# Side-chain substitutions in a minibinder for a DUF4440 protein

Our target was a DUF4440 domain-containing protein from Actinomycetes.

Target sequence: MSDPADIEQLNTLNTAFIEACRLGSWPGLRKLLSDWFRYVDGTTGQMWDMAEYIADLEAHPDPTLRIDQVIIHMAGDTAGVTARTSNRSGTHNRYLDVYAREPSGWRCVQACVWPTQA

Starting binder: NNEPLDPDQRRALRNTIASLEQFLREAIAAHRALRASGDRSSAARRARRSYRERKRVLRRVIRALKRWLRDN

Here is the predicted structure of the unmutated complex.
């Protein structure tokens, strides 16, 4: 059974992650991401390191980004957050973000995103 | 977690697991290289602890994700 405090914290982190994407704001993400964070293209499996991800985030703010179907999948000191995103441009994606409990708290160790149909 | 995974989610989870396994191999290699250097400095000792912790976290995460894929 999942700890309610952990679920609440992960919901908060997920919301903060999305807000950072809306703003293209790396300072908002710095405490959310593990030092070993990597981004993965969910279709191809290609990996981007943190510097590549940050550059893309800052270059492409998405202020109309919305999420729904948020599900937190708890497994002890590991969690997966899945959701759907959409924006006013008609872009639709799904993501799977993996969090691990580190000494400093929950941190996202990997984000994985793939396109979907509306 | 008992929720079914759709095919795209399963692919994403497989890709996630593969990426983390590559991460783990990199950490293992880096830790081995640092141990082989013989460096006994405080900085080297901290680095070895950091790699051990990273390997421990990665193994735990990979195990959990594989279980999720298997069960759903």
């Amino acid at each position: 059974m999942s700890d309610p405090a952990d679920i609440e914290q992960l919901n908060t982190l997920n919301t903060a992650f999305i807000e950072a994407c809306r703003l293209g704001s790396w300072p908002g993400l710095r405490k959310l991401l593990s030092d070993w964070f990597r981004y993965v293209d969910g279709t191809t499996g290609q990996m981007w390191d943190m510097a590549e991800y940050i550059a893309d985030l800052e270059a492409h703010p998405d202020p109309t980004l919305r999420i729904d179907q948020v599900i937190i999948h708890m497994a002890g000191d590991t969690a997966g957050v899945t959701a759907r995103t959409s924006n006013r441009s008609g872009t639709h994606n799904r993501y799977l973000d993996v969090y691990a409990r580190e000494p400093s708290g929950w941190r996202c160790v990997q984000a994985c995103v793939w396109p979907t149909q509306a | 977690n008992n929720e079914p995974l759709d095919p795209d989610q399963r692919r994403a989870l497989r890709n996630t697991i593969a990426s983390l396994e590559q991460f783990l191999r990199e950490a293992i290699a880096a830790h081995r290289a640092l141990r082989a250097s013989g460096d006994r400095s405080s900085a080297a000792r901290r680095a070895r602890r950091s790699y051990r912790e990273r390997k421990r976290v990665l193994r735990r995460v990979i195990r959990a994700l594989k279980r999720w894929l298997r069960d759903n």

Nobody measured binding here; every structure and effect was a computational prediction.

## R to H at position 60

With R to H at position 60, predicted binding went down sharply. In the binder's second helix, R60 had rested against target D77 and hydrogen-bonded to the backbone of target R101. The variant had no reliable pose, perhaps because histidine lacked arginine's reach and steady positive charge. The starting design remained the current lead.

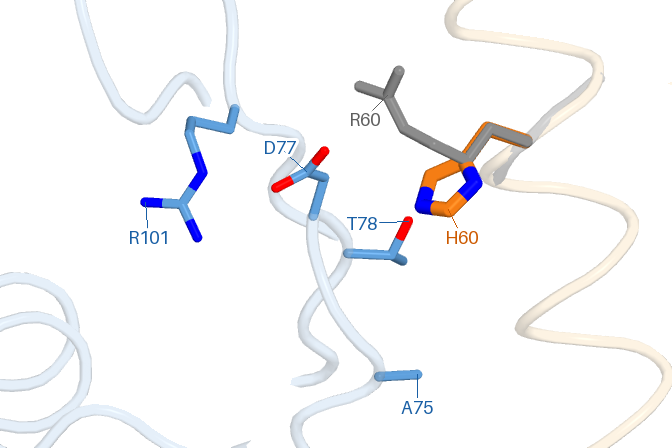
R to H at position 60 near target D77, T78 and R101, with the old side chain gray, the new one orange and target residues blue. Each close-up shows one of several predicted models, with close polar atoms joined by dashes; the text counts only contacts that most of the models share.

## V to I at position 61

Introducing V to I at position 61 greatly lowered the predicted affinity. Next door on the same helix, V61 had packed against target T78. Isoleucine added just one carbon, yet the binder could no longer be placed with confidence, suggesting little spare room here. Valine stayed.

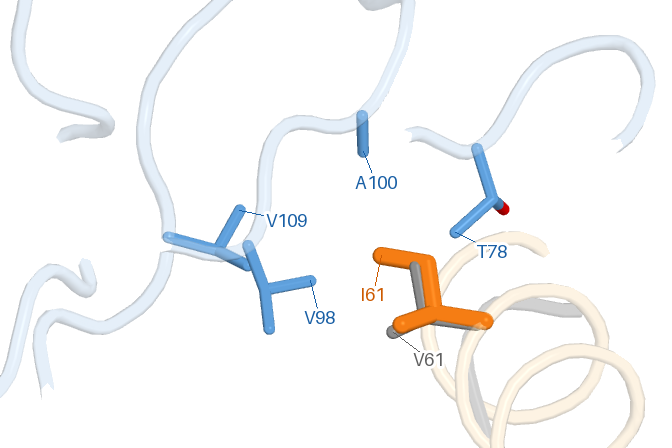
V to I at position 61, overlaid on the earlier pose, with target T78, V98, A100 and V109.

## E to V at position 26

When E to V at position 26 was made, modelled binding was compromised. On the first helix, E26 had formed a salt bridge with target R38. Uncharged valine found no lasting partner, and binder N15, S19 and Q22 also lost contacts. The bridge may have steadied that whole stretch, and it was retained.

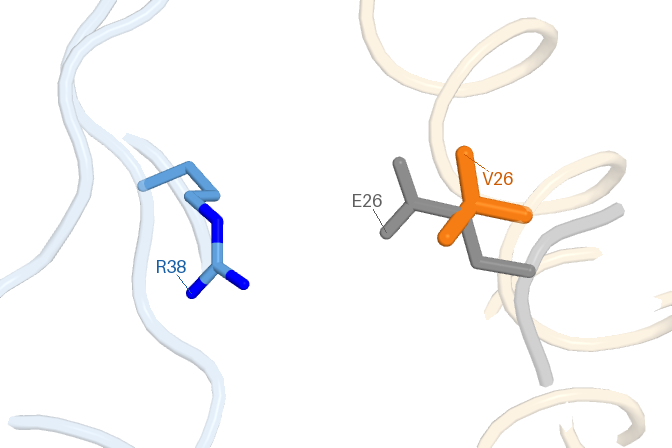
E to V at position 26, with target R38.

## N to Q at position 1 and H to N at position 31

Under N to Q at position 1 and H to N at position 31, computed affinity held about steady. The binder's first residue only grazed the target around H73 in either form, and position 31, on the first helix, made no persistent contact before or after. Neither substitution was carried forward.

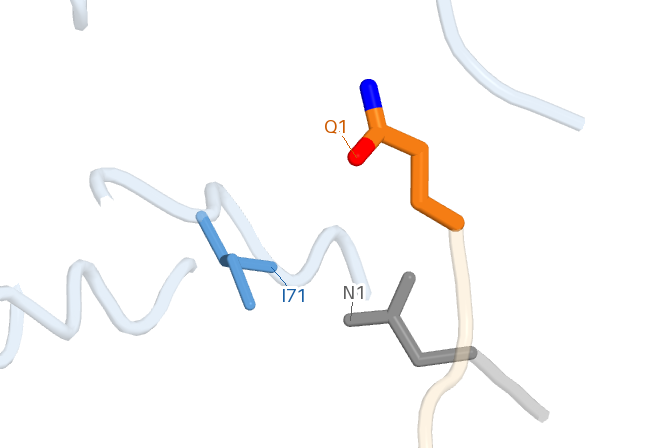
N to Q at position 1 near target I71, with the old binder overlaid on the new pose.

## E to L at position 3 and R to E at position 11

With E to L at position 3 and R to E at position 11 applied together, predicted binding went down. Binder E3, in the opening loop, had brushed target I71, while R11, on the first helix, had brushed target G42 and T43. Neither replacement kept a stable contact. Such faint interactions hardly explained the decline, and the pair was dropped.

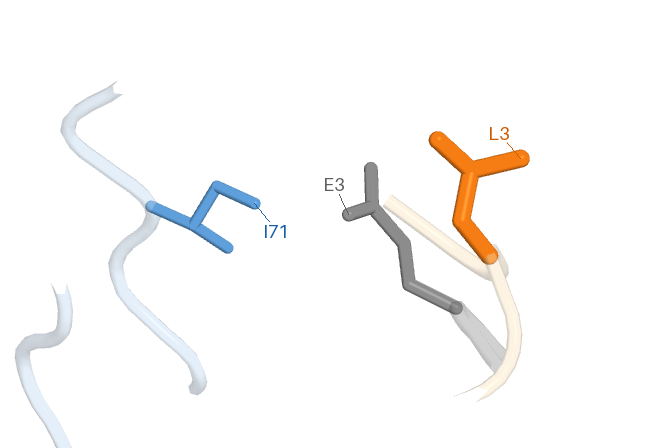
E to L at position 3, with target I71.

## A to I at position 12 and E to D at position 26

Introducing A to I at position 12 and E to D at position 26 lowered the expected affinity severely. These first-helix residues had packed against target W114 and bridged to target R38, respectively. The variant yielded no trustworthy pose and was set aside. Isoleucine may have crowded the tryptophan, or the shorter aspartate may have fallen short of the arginine; we could not separate the two.

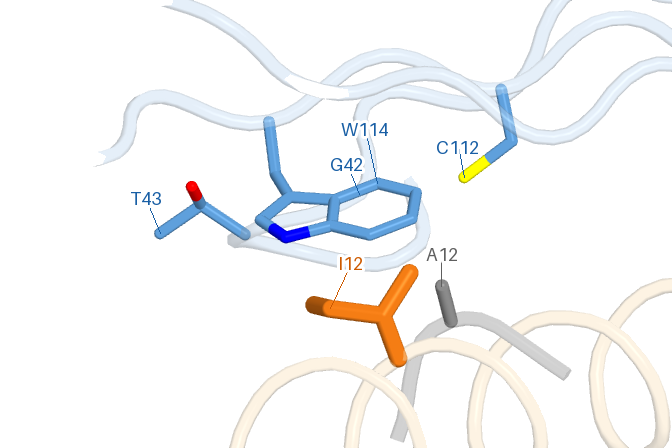
A to I at position 12, with target G42, T43, C112 and W114.

## Q to E at position 9 and V to Q at position 57

With Q to E at position 9 and V to Q at position 57, modelled binding improved. On the first helix, E9 kept glutamine's packing against target W114 and added a salt bridge to target R94, which binder D6 now paired with too. On the second helix, light contact shifted from target A100 to W36, R101 and E102, while binder V61 left target T78.

Charge pairing was a plausible explanation, although neither substitution was tested alone. This variant became the current lead.

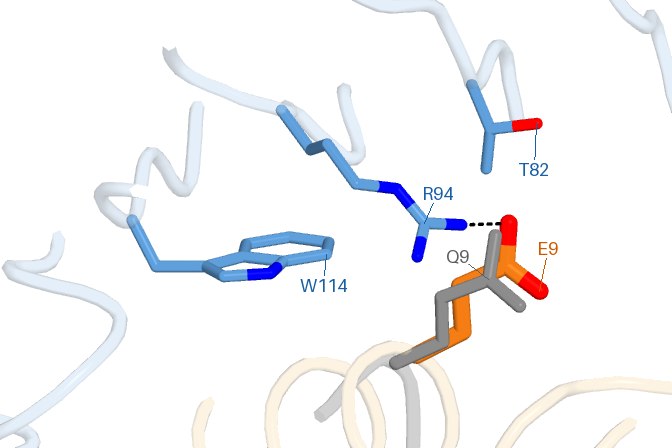
Q to E at position 9, with target T82, R94 and W114.

## N to Y at position 15

Under N to Y at position 15, predicted affinity went up. From the first helix, asparagine had hydrogen-bonded to the backbone of target G42 and touched G45. Tyrosine lay along the target from G42 through G45 and bonded to the backbone of T43. Glycines leave the backbone exposed, which probably suited a broad, flat ring. Y15 joined the current lead.

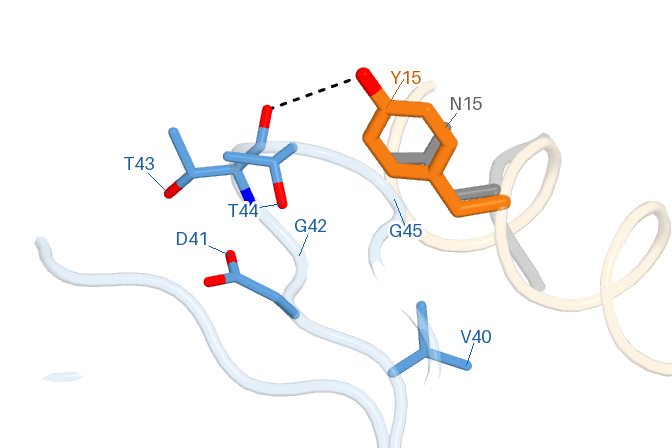
N to Y at position 15, with target V40 through G45.

## T to Q at position 16

When T to Q at position 16 was applied, computed binding stayed essentially flat. This first-helix threonine had packed against target Q110. Glutamine kept that contact, reached target C112, and hydrogen-bonded to Q110 and the L96 backbone. But binder E9 and A12 lost some packing, and burying a polar group costs it its water, either of which might have offset the gains. We kept threonine.

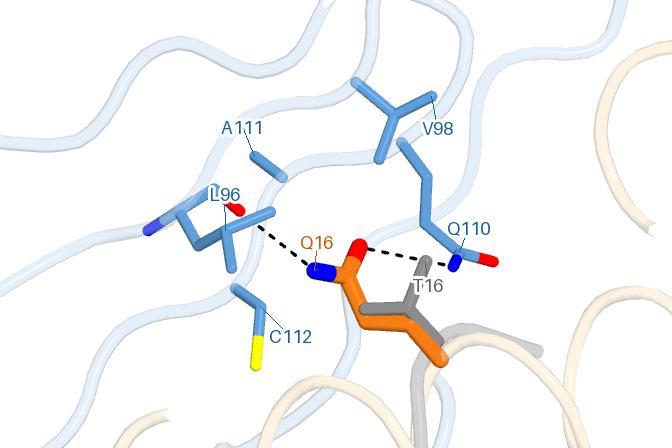
T to Q at position 16, with target L96, Q110 and C112.

## W to Q at position 68

Introducing W to Q at position 68 lowered the predicted affinity steeply. Near the end of the second helix, tryptophan had covered target H73, G80 and L96. Glutamine only skimmed H73, and the bridge from binder D6 to target R94 vanished. A polar amide was probably poor cover for this largely nonpolar patch, and the current lead stood.

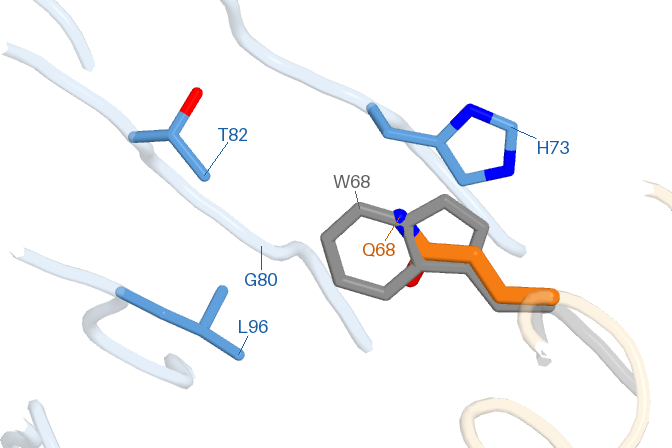
W to Q at position 68, with target H73, G80, T82 and L96.

## D to E at position 8 and E to Q at position 9

With D to E at position 8 and E to Q at position 9, expected binding was virtually untouched. Binder Q9 still leaned on target R94 but lost its salt bridge and its contact with target W114. Binder E8 took over the bridge and added a hydrogen bond to W114, against which D8 had simply packed. Apparently either position could supply the acid. The pair was not adopted.

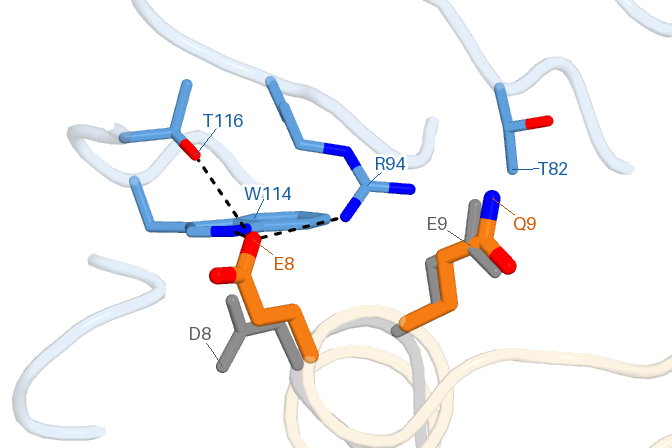
D to E at position 8 and E to Q at position 9, with target R94 and W114.

## W to N at position 68

Under W to N at position 68, modelled affinity went far down. Short, polar asparagine held none of tryptophan's contacts with target H73, G80 and L96, and binder D6, E9 and A12 lost interactions too. Uncovering this patch seemed to disturb the other helix as well. Tryptophan stayed.

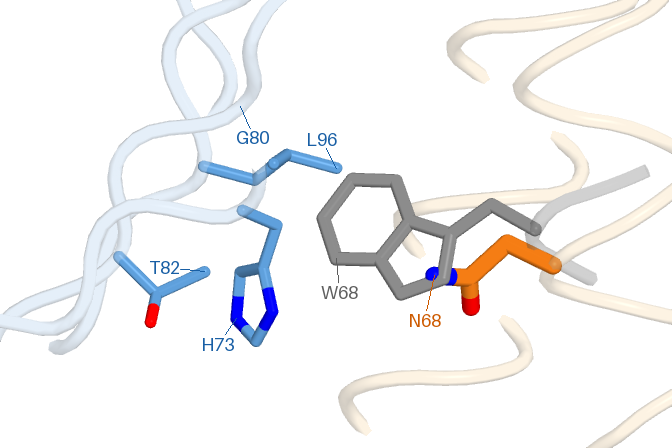
W to N at position 68, with target H73, G80, T82 and L96.

## W to R at position 68

With W to R at position 68, predicted binding dropped heavily. Arginine packed against target H73 and even hydrogen-bonded to it, but missed G80 and L96, and the same first-helix interactions disappeared. Length evidently could not make up for putting a charge on a nonpolar surface. The current lead was unchanged.

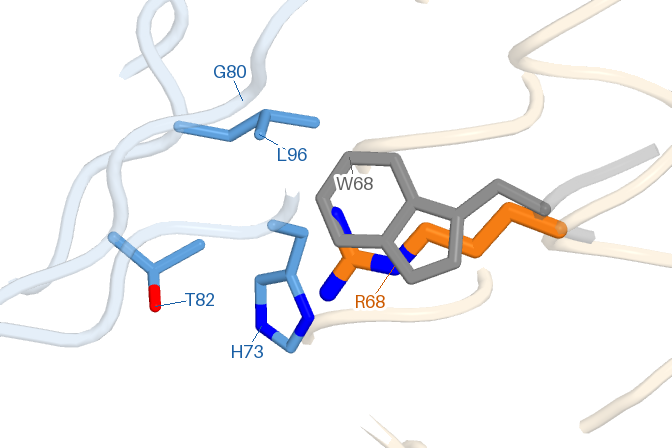
W to R at position 68, with target H73, G80, T82 and L96.

## Y to T at position 15 and Q to W at position 57

Introducing Y to T at position 15 and Q to W at position 57 lowered the computed affinity. Binder W57 extended glutamine's contact with target W36 to A100 and V109, though binder L58 lost its hold on W36. Binder T15 merely grazed target V40 and G45, giving up tyrosine's broad coverage and hydrogen bond. That loss was a likely contributor, but we could not apportion the effect. Both were discarded.

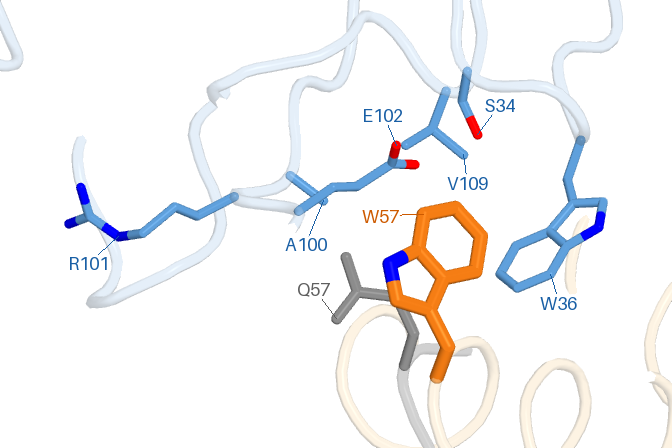
Q to W at position 57, with target W36, A100 and V109.

## W to M at position 68

When W to M at position 68 was made, predicted binding was about the same. Methionine retained only the contact with target H73, but binder L5 joined it there, and binder D8 bridged to target R94. Set beside glutamine, asparagine and arginine, this suggested that a sizeable hydrophobic side chain mattered more than the ring itself. The current lead kept W68.

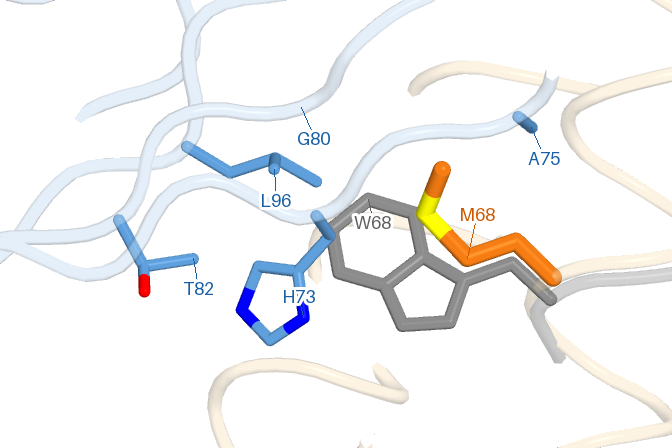
W to M at position 68, with target H73, G80 and L96.

## F to N at position 23

Under F to N at position 23, expected affinity went up. On the first helix, phenylalanine had packed against target W36; asparagine hydrogen-bonded to its backbone instead. Binder Y15 and S19 both gained contact with target V40, so the smaller residue may have let the helix settle better. Although binder R54 came close to the like charge of target R38, this variant became the current lead.

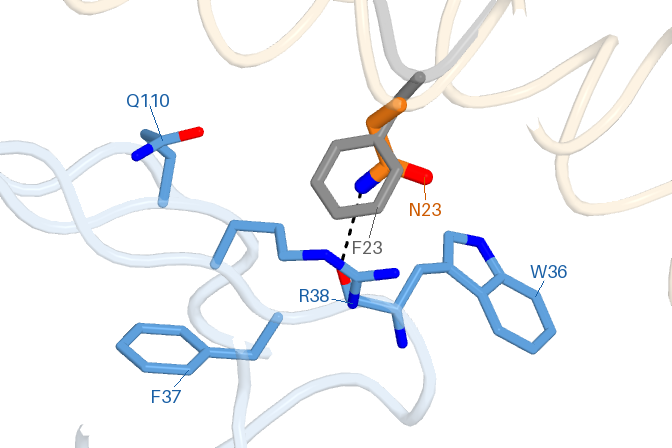
F to N at position 23, with target W36, F37, R38 and Q110.

## Y to E at position 15

With Y to E at position 15, modelled binding went down. Glutamate only brushed target G42 and C112, losing tyrosine's contact with V40, its spread from G42 to G45 and its bond to T43. Binder S19 also lost its hydrogen bond to target Q110. A flexible acid seemed a poor substitute for a flat ring, so tyrosine remained.

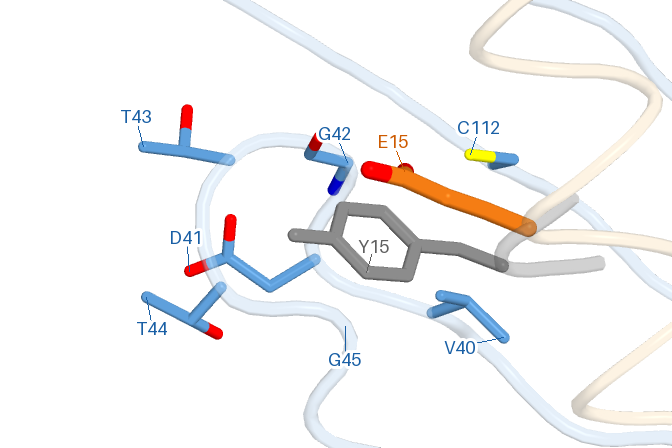
Y to E at position 15, with target V40 through G45 and C112.

## A to F at position 12

Introducing A to F at position 12 greatly lowered the predicted affinity. Phenylalanine touched more than alanine had, adding target G42 and C112 to W114. Yet binder E9, R11 and Y15 lost contacts with target W114, G42 and V40, respectively. The ring probably pushed its neighbours out of place, and we kept alanine.

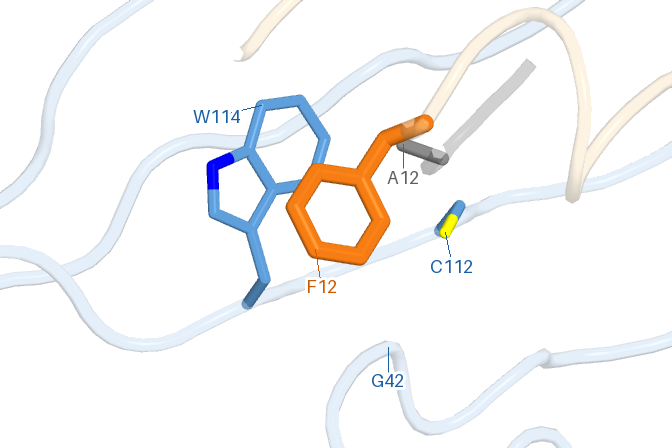
A to F at position 12, with target G42, C112 and W114.

## What this target wanted from a binder

The best design overall combined Q to E at position 9, N to Y at position 15, F to N at position 23 and V to Q at position 57. Its interface was confidently modelled, and its predicted binding was far better than at the start.

Final binder: NNEPLDPDERRALRYTIASLEQNLREAIAAHRALRASGDRSSAARRARRSYRERKRQLRRVIRALKRWLRDN

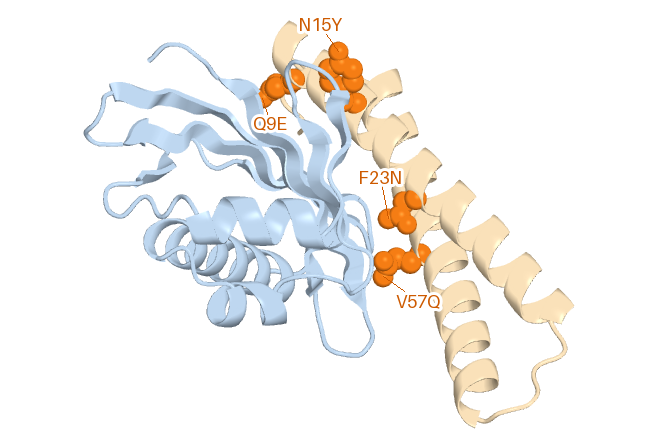
The final complex, with the target pale blue, the binder pale orange and side chains differing from the start as orange spheres.

On the binder's first helix, the predictions favored an acid at position 8 or 9 facing target R94, and a small residue at 12 against target W114. They favored tyrosine at 15 across target G42 to G45, asparagine at 23 for the backbone of target W36, and glutamate at 26 for target R38.

On the second helix, they favored arginine at 60 beside target D77 and R101, valine at 61 against target T78, and tryptophan or methionine at 68 by target H73. Glutamine at 57 came along with a partner substitution, so its own worth remained uncertain.

The predictions argued against extra bulk at binder positions 12 and 61, polar or charged residues at 68, and giving up Y15, E26 or R60. Additional contacts seemed to help most when the neighbouring residues could keep theirs.